Client: The target is a phycobilisome protein, with this sequence: MTQQKLNIHSLKQYLKNRSPIELIEDITELFSKIQPVKDYYQIKVYPENEKELIAKCKKSIEHEFFPSRGLGKIRLAAAKKAIAEYKKLCKADSNLIDAMLFYVEQGVKFTDAYGEINESFYMSMEGMYEKAVIIIIKAGLEDEFRERCRKIMLDTSDMGCGFHDTLCEIYEENF

The starting minibinder is: EVEDILEELEEVLNDEDDELISDDDREELREFLEREVRPLAENYRRTGSEEAYEEFRDRAREFVRFVRAIRRARLLAQ

Here is the predicted structure of the unmutated complex.
């Protein structure tokens, strides 16, 4: 017996034929059974909860670059993990973009304060900058973030190791 | 330093949420990492020379440029 496989197109055709009441019932059934669906609607219905979560995420990022007790070894993985955990919960692309750009801004601020870092540090900043820009483009949020992305790029103008050059390429190719 | 750089490159291959990089792209990038980048990392580990490090770094940067080119091409096709 061939098992029939549902795809996005077939699902959309099925859903188009359901009434608004039937769609509400479908969604509430998913909500009652599936934790990711509960999390999705929690943030969508109470967007102020996402505001608290993004603020906590940004504090975690700042702490990893600038801990309150001395200059320790930077834990880039911990800062990136904070963003990844926030991403699982967020629904507003602008907040995710904000957290990602904040990560890069903290890296630039750290470089300004302490000078020459290392190659993997710059690769991490460049990768996060590019990922943020891709989300900006896909979400159509260029007007909101163009100036912030430009400022980050310009703030690296006296930094080497290809860091400034790479940010310029990303910015100019997408804005 | 070498391990940290390699970890950054591997994050690209392990990011399953990146819709702009297909499974075929990941396989090509993994082959480049294994055949072009890792041998240079091993050469630097053995020799410790500045030239070996620079060659490794330059090839790691080439990997990143390939990733960005793939993403850009896919993004523009949308």
């Amino acid at each position: 017996m061939t098992q029939q496989k549902l795809n996005i197109h077939s699902l959309k055709q099925y859903l188009k034929n359901r009434s608004p009441i039937e769609l509400i019932e479908d969604i509430t059934e998913l909500f009652s059974k599936i934790q990711p669906v509960k999390d999705y609607y929690q943030i969508k219905v109470y967007p102020e909860n996402e505001k608290e979560l993004i603020a906590k995420c940004k504090k975690s990022i700042e702490h990893e670059f600038f801990p309150s007790r001395g200059l320790g070894k930077i834990r880039l993985a911990a800062a990136k993990k904070a963003i990844a955990e926030y991403k699982k919960l967020c629904k507003a692309d602008s907040n995710l973009i904000d957290a990602m750009l904040f990560y890069v801004e903290q890296g630039v601020k750290f470089t300004d304060a302490y000078g020459e870092i290392n190659e993997s540090f710059y690769m991490s900043m460049e990768g996060m900058y590019e990922k943020a820009v891709i989300i900006i483009i896909k979400a159509g949020l260029e007007d909101e973030f163009r100036e912030r992305c430009r400022k980050i790029m310009l703030d690296t103008s006296d930094m080497g190791c290809g860091f400034h050059d790479t940010l310029c390429e990303i910015y100019e190719e997408n804005f | 330093e070498v391990e940290d750089i390699l970890e950054e490159l591997e994050e690209v291959l392990n990011d399953e949420d990146d819709e702009l990089i297909s499974d075929d792209d990941r396989e090509e990038l993994r082959e480049f990492l294994e055949r072009e980048v890792r041998p240079l990392a091993e050469n630097y580990r053995r020799t410790g020379s500045e030239e070996a490090y620079e060659e490794f770094r330059d090839r790691a940067r080439e990997f990143v440029r390939f990733v960005r080119a793939i993403r850009r091409a896919r993004l523009l096709a949308q």

Consultant: Every structure and outcome here is a computed prediction, untested by experiment.

Client: With the starting binder as the template, should E8A and R72F go into the affinity-maturation round?

Consultant: No; together they are predicted to undermine binding severely. The binder's Glu8 forms a salt bridge with target Lys80 and rests against Ser120, Met123 and Ser124, whereas alanine only grazes Met123. Binder Arg72 holds target Glu173 by a salt bridge and a backbone hydrogen bond. Phenylalanine lies against Glu130, Ile134 and Asn174 instead, which apparently cannot repay the lost charge pairing.

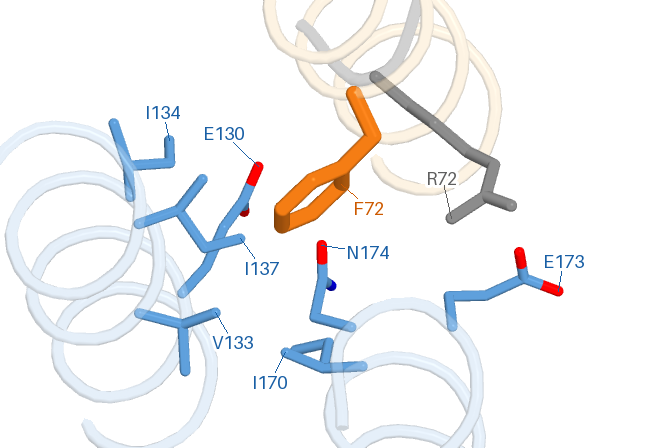
R72F near target Glu130, Ile134, Glu173 and Asn174, with the old side chain gray, the new one orange and target residues blue. Each close-up shows one of several predicted models, with close polar atoms joined by dashes; the text goes by what most predictions agree on, which may be fewer bonds.

Client: If D15N and R61P were adopted, would they be worth keeping?

Consultant: No, predicted binding declines sharply. In the template, loop residue Asp15 pairs with target Lys131, while Arg61 in helix 3 reaches target Glu119, Glu126, Met123 and the Cys161 backbone. The candidate cannot be placed reliably, so its contacts are unknown. Both substitutions remove a charge, and proline may also disrupt the helix.

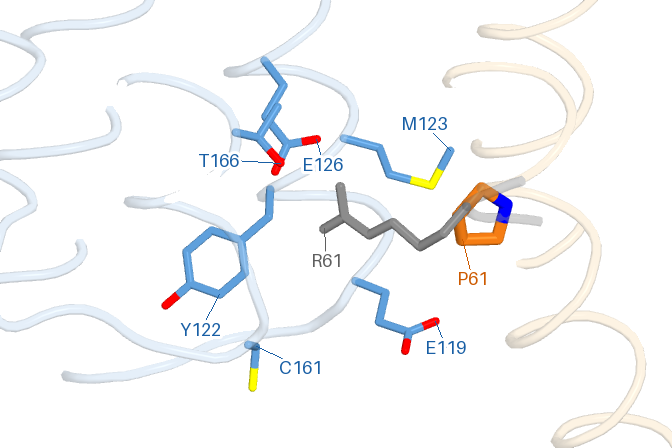
R61P with target Glu119, Met123, Glu126 and Cys161.

Client: What's the binding outcome of D15V with R72K?

Consultant: A large predicted reduction. Val15 still touches target Lys131 but cannot pair with its charge. Lys72 keeps the hydrogen bond to the backbone of target Glu173 yet loses the salt bridge, so conserving a charge need not conserve its interactions. The binder's Glu8, Arg61 and Arg71 also lose some packing.

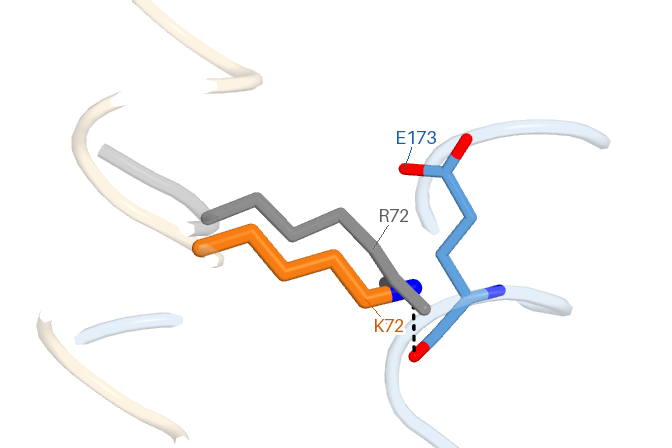
R72K beside target Glu173.

Client: If the candidate with R72I and L75F were made, would it lose grip on the target?

Consultant: Yes, its modelled grip would loosen greatly. Ile72 only brushes target Glu173, without arginine's polar interactions. Phe75 meets target Ile137 and Lys138 just as leucine does. That makes position 72 the likelier cause, though the paired substitutions prevent a firm assignment.

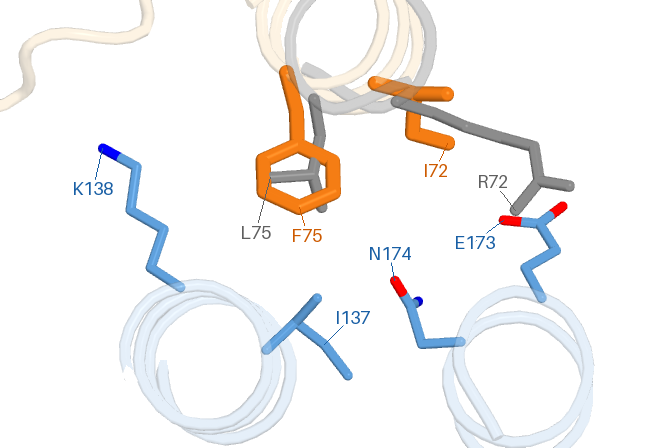
R72I and L75F with target Ile137, Lys138, Glu173 and Asn174.

Client: Would L20D with S49N strengthen how the binder grips the target?

Consultant: No, predicted binding stays roughly where it was, and the template is unchanged. The binder's loop residue Leu20 leans on target Ile134 and Lys138. Aspartate exchanges that packing for a salt bridge to Lys138, plausibly an even trade. Binder position 49 has no lasting target contact with either side chain.

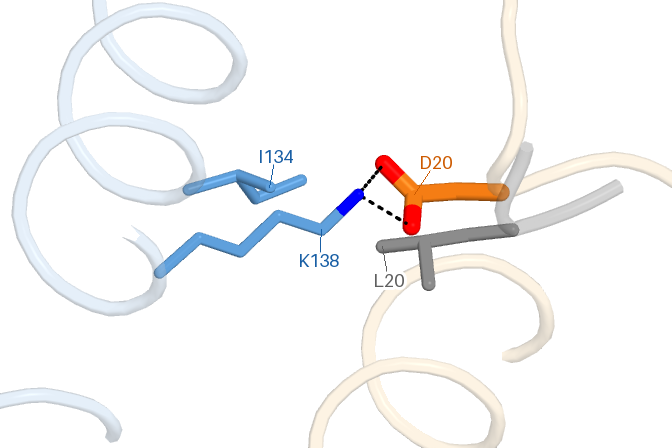
L20D beside target Ile134 and Lys138.

Client: Judge the candidate with R61N and R71K: does binding drop?

Consultant: Yes, it drops steeply in the prediction, and the binder sits differently. Asn61 touches target Glu119 but loses the salt bridges to Glu119 and Glu126. Lys71 preserves the pairing with target Glu130 while giving up Ile134. A short, neutral residue at 61 probably serves this acidic patch poorly, though either substitution may contribute.

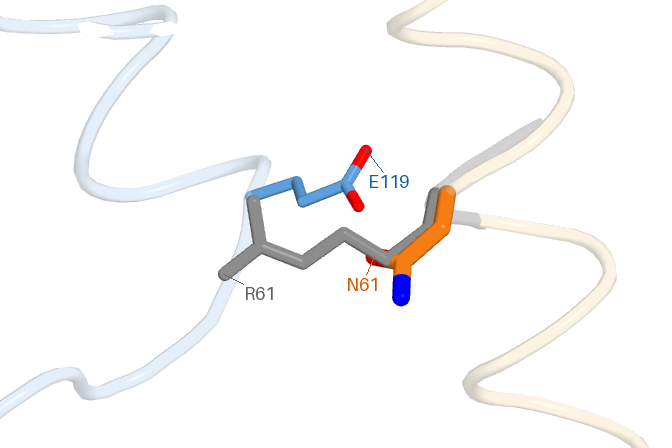
R61N near target Glu119, with the old binder laid onto the new pose.

Client: Should R61T and L75Y go into the affinity-maturation round?

Consultant: No; they are expected to undermine binding badly. No dependable bound arrangement emerges, leaving no new contacts to interpret. Threonine lacks the reach and charge that Arg61 offers the target's glutamates, and tyrosine adds bulk where Leu75 meets target Ile137 and Lys138. Either might be responsible.

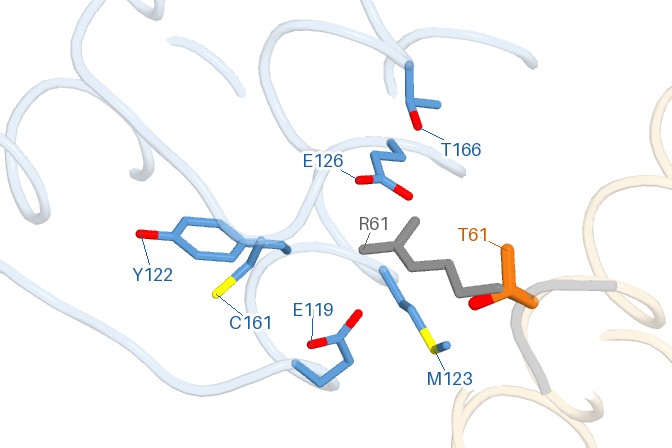
R61T with target Glu119, Met123, Glu126 and Cys161.

Client: If E8K and E19W were adopted, would they be worth keeping?

Consultant: No, computed binding declines heavily. Lys8 puts a positive charge beside target Lys80, probably turning attraction into repulsion. In the binder's loop, Trp19 lies against target Lys138 but forfeits the salt bridge that glutamate makes there. Binder Arg61 also loses contact with target Met123, as does Leu75 with target Lys138.

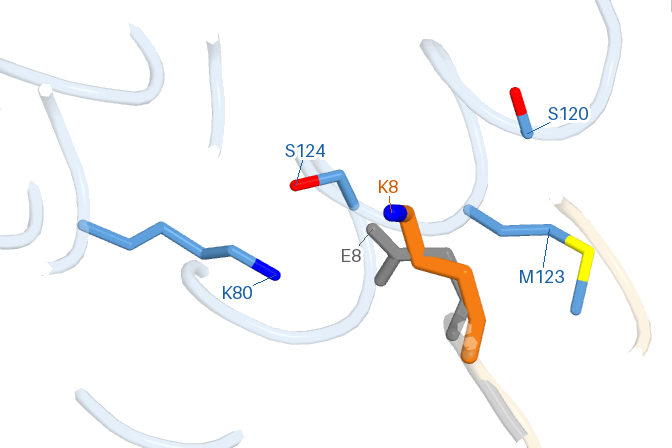
E8K among target Lys80, Ser120, Met123 and Ser124.

Client: What's the binding outcome of D4V with E8Q?

Consultant: No meaningful shift is predicted, so the template stays. Gln8 gives up the salt bridge to target Lys80 and the nearby packing, and hydrogen bonds to the Ser120 backbone. Binder Val4 settles against that serine, which aspartate hardly reaches, and binder Glu1 gains hydrogen bonds to it. These gains may offset the loss.

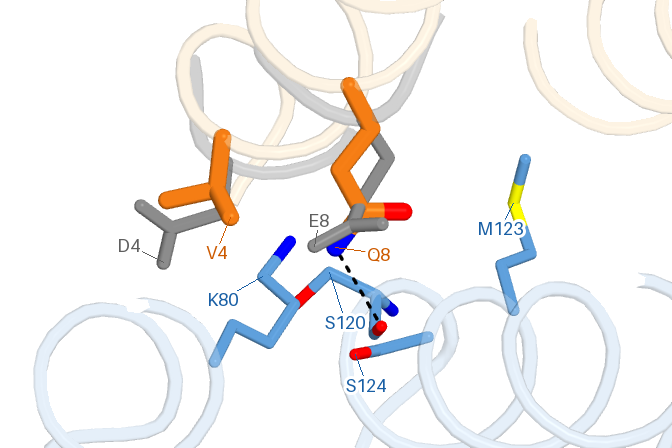
D4V and E8Q with target Lys80, Ser120, Met123 and Ser124.

Client: If the candidate with R61N and R72K were made, would it lose grip?

Consultant: Yes, its grip is predicted to loosen drastically. Asn61 again retains only a contact with target Glu119, and Lys72 switches from target Glu173 to Glu169. The binder shifts, pulling its Ile5 off target Glu119, Ser120 and Met123. New contacts from its Glu8 and Glu11 apparently fail to compensate.

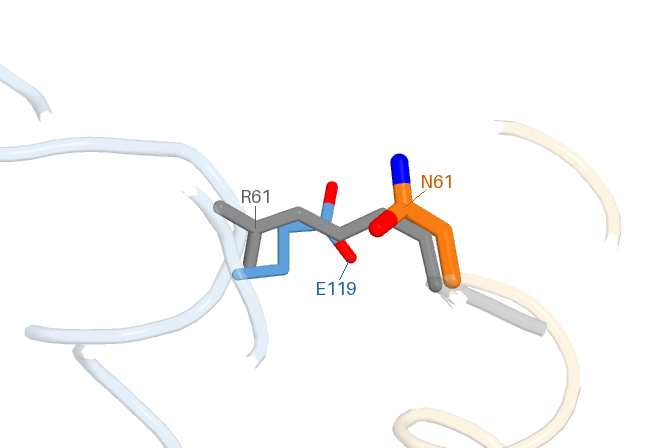
R61N beside target Glu119, with the old binder superimposed on the new pose.

Client: Would E1D with E27R strengthen the binder's grip?

Consultant: Yes, the pair strengthens predicted binding, and this candidate becomes the template. Asp1 lightly brushes target Asn118 and Ser120, whereas Glu1 has no stable contact. Position 27, in helix 2, makes no consistent contact before or after, and binder Glu8 loses its packing against target Met123. These contacts don't explain the gain, and neither substitution can take sole credit.

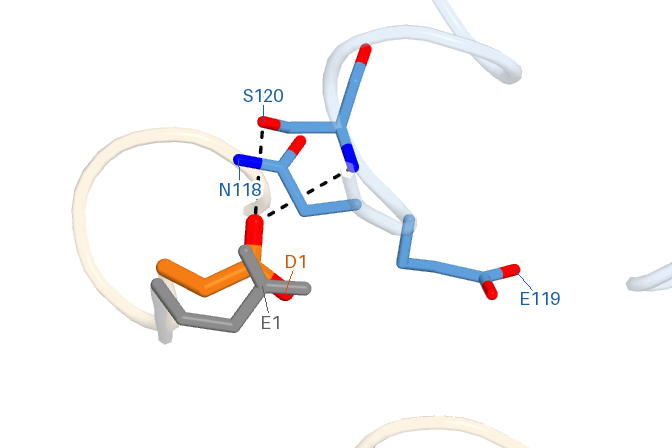
E1D near target Asn118, Glu119 and Ser120.

Client: Judge D1Y with E8Y on that template: does binding drop?

Consultant: Yes, modelled binding drops. Tyr1 rests on target Asn118, while Tyr8 lies against target Met123 and Ser124 and hydrogen bonds to the Met123 backbone. The salt bridge to Lys80 is gone, however, and the added aromatic contacts seem insufficient to replace it.

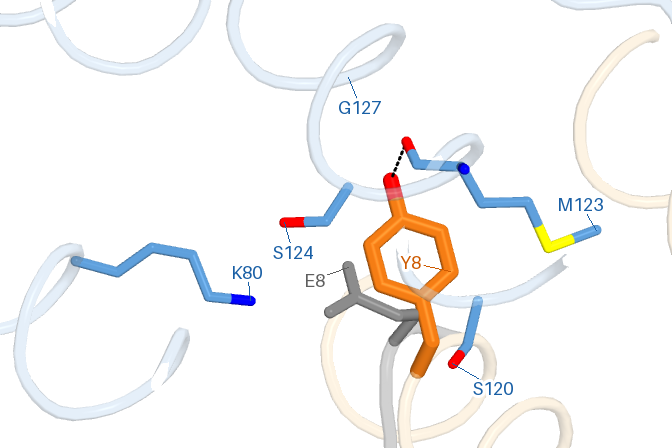
E8Y among target Lys80, Ser120, Met123 and Ser124.

Client: Should R61H and L75I go into the affinity-maturation round?

Consultant: No; the prediction is much weaker binding. His61 keeps contact with target Met123 and hydrogen bonds to Glu119, but the salt bridges to Glu119 and Glu126 disappear. Ile75 touches target Ile134 in place of Lys138. Histidine is shorter than arginine and mostly neutral, consistent with position 61 needing a long, positive side chain.

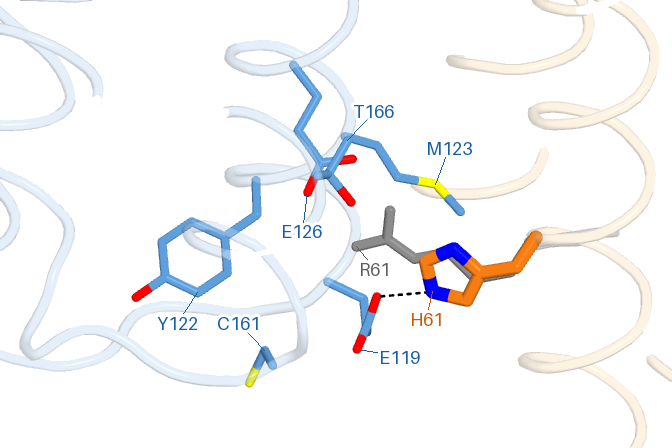
R61H with target Glu119, Met123, Glu126 and Cys161.

Client: If E19I and R68E were adopted, would they be worth keeping?

Consultant: No, expected binding falls a long way, and the candidate has no trustworthy placement. In the template, Glu19 pairs with target Lys138, while Arg68 pairs with target Glu169 and lies against Glu130. Isoleucine cannot form a salt bridge, and a glutamate at 68 would presumably be repelled by those acidic neighbours.

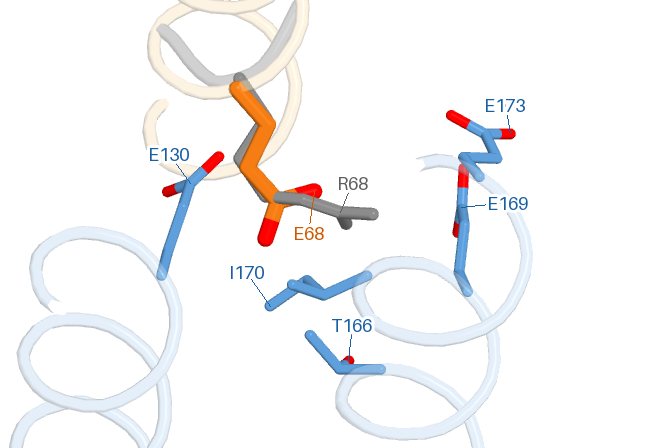
R68E near target Glu130, Glu169, Ile170 and Glu173.

Client: What's the binding outcome of L20Y with R71D?

Consultant: A large computed reduction. Asp71 still touches target Ile134, but it sets a negative charge beside Glu130, arginine's former partner, so repulsion is a likely contributor. Tyr20 also keeps contact with Ile134, while both it and binder Leu75 lose touch with target Lys138.

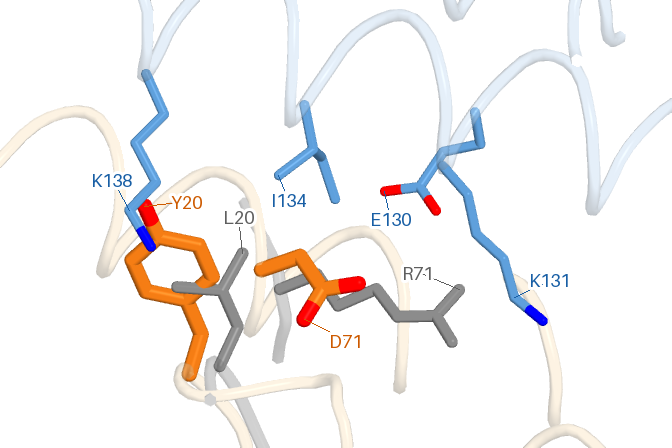
L20Y and R71D with target Glu130, Lys131, Ile134 and Lys138.

Client: If the candidate with E11R and R72N were made, would it lose grip?

Consultant: Yes, its predicted grip would be far looser. Glu11 in the binder's first helix pairs with target Lys80, whereas arginine brings a like charge close to both Lys80 and Lys131. Asn72 hydrogen bonds to target Glu173 without a salt bridge. Charge matching appears to suffer at both sites.

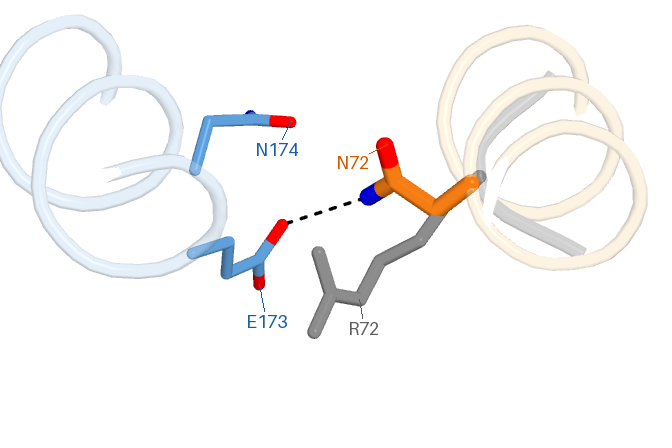
R72N beside target Glu173 and Asn174.

Client: Would D15L with L20V strengthen the binder's grip?

Consultant: No, the pair greatly weakens the modelled grip. Leu15 replaces the salt bridge to target Lys131 with simple packing. The smaller Val20 leaves target Ile134 and scarcely reaches Lys138. Binder Glu19 and Leu75 lose their hold on that lysine too, suggesting that the disturbance spreads beyond the substituted residues.

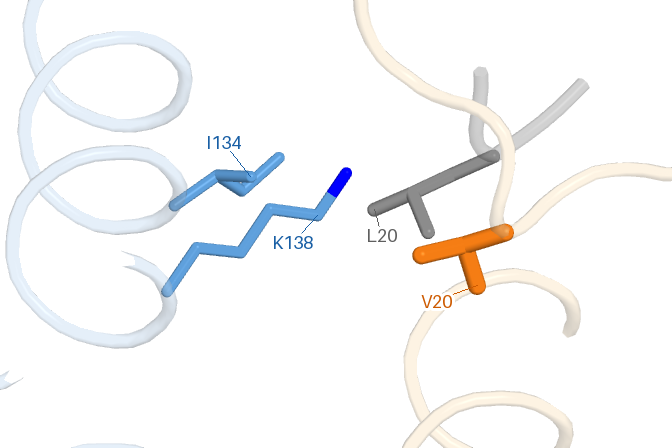
L20V beside target Ile134 and Lys138.

Client: Judge the candidate with I5V and E19D: does binding drop?

Consultant: No, predicted binding climbs, and both substitutions join the template. Val5 sits against target Glu119, Ser120 and Met123 as isoleucine does, and Asp19 preserves the salt bridge to target Lys138. Each side chain shortens while keeping its chemistry. The fit may be neater, but the unchanged partners reveal neither the reason nor which substitution matters.

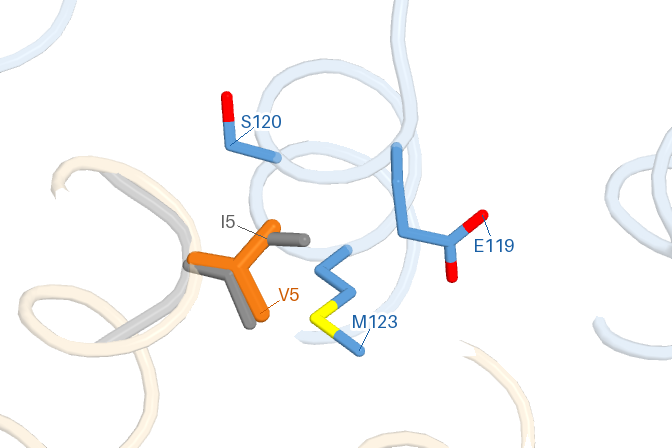
I5V against target Glu119, Ser120 and Met123.

Client: Which design comes out best overall?

Consultant: The one carrying E1D, I5V, E19D and E27R, which has a confidently modelled interface and is predicted to bind better than the start. Its sequence is: DVEDVLEELEEVLNDEDDDLISDDDRRELREFLEREVRPLAENYRRTGSEEAYEEFRDRAREFVRFVRAIRRARLLAQ

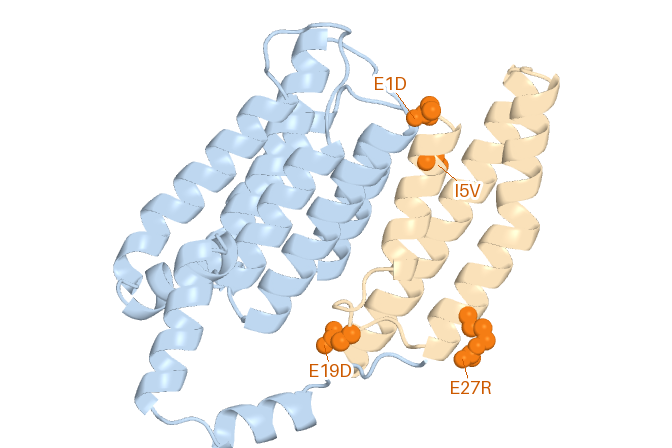
The whole final complex, with the target pale blue, the binder pale orange and the side chains changed by E1D, I5V, E19D and E27R as orange spheres.

Client: What does this target want from a binder?

Consultant: The predictions chiefly favor matched charges. Along helix 3, they favor arginines at 61, 68, 71 and 72, facing target Glu119, Glu169, Glu130 and Glu173 respectively. In the final design, Arg72 holds its partner through packing and a backbone hydrogen bond, while the others form salt bridges. Every candidate replacing one of these arginines fares far worse, even with lysine, although each carries a second substitution.

On helix 1 and the following loop, they favor acidic residues: Glu8 and Glu11 for target Lys80, Asp15 for target Lys131, and Asp19 for target Lys138. Modest aliphatic side chains supply the packing, with binder Val5 and Val64 on target Met123, Leu20 on target Ile134, and Leu75 on target Ile137.

There seems to be some latitude where a new polar contact replaces a lost interaction, as in the candidates with Gln8 or Asp20. Otherwise, the predictions favor avoiding like charges across the interface, hydrophobic replacements for salt-bridging residues, and shorter substitutes for the helix 3 arginines.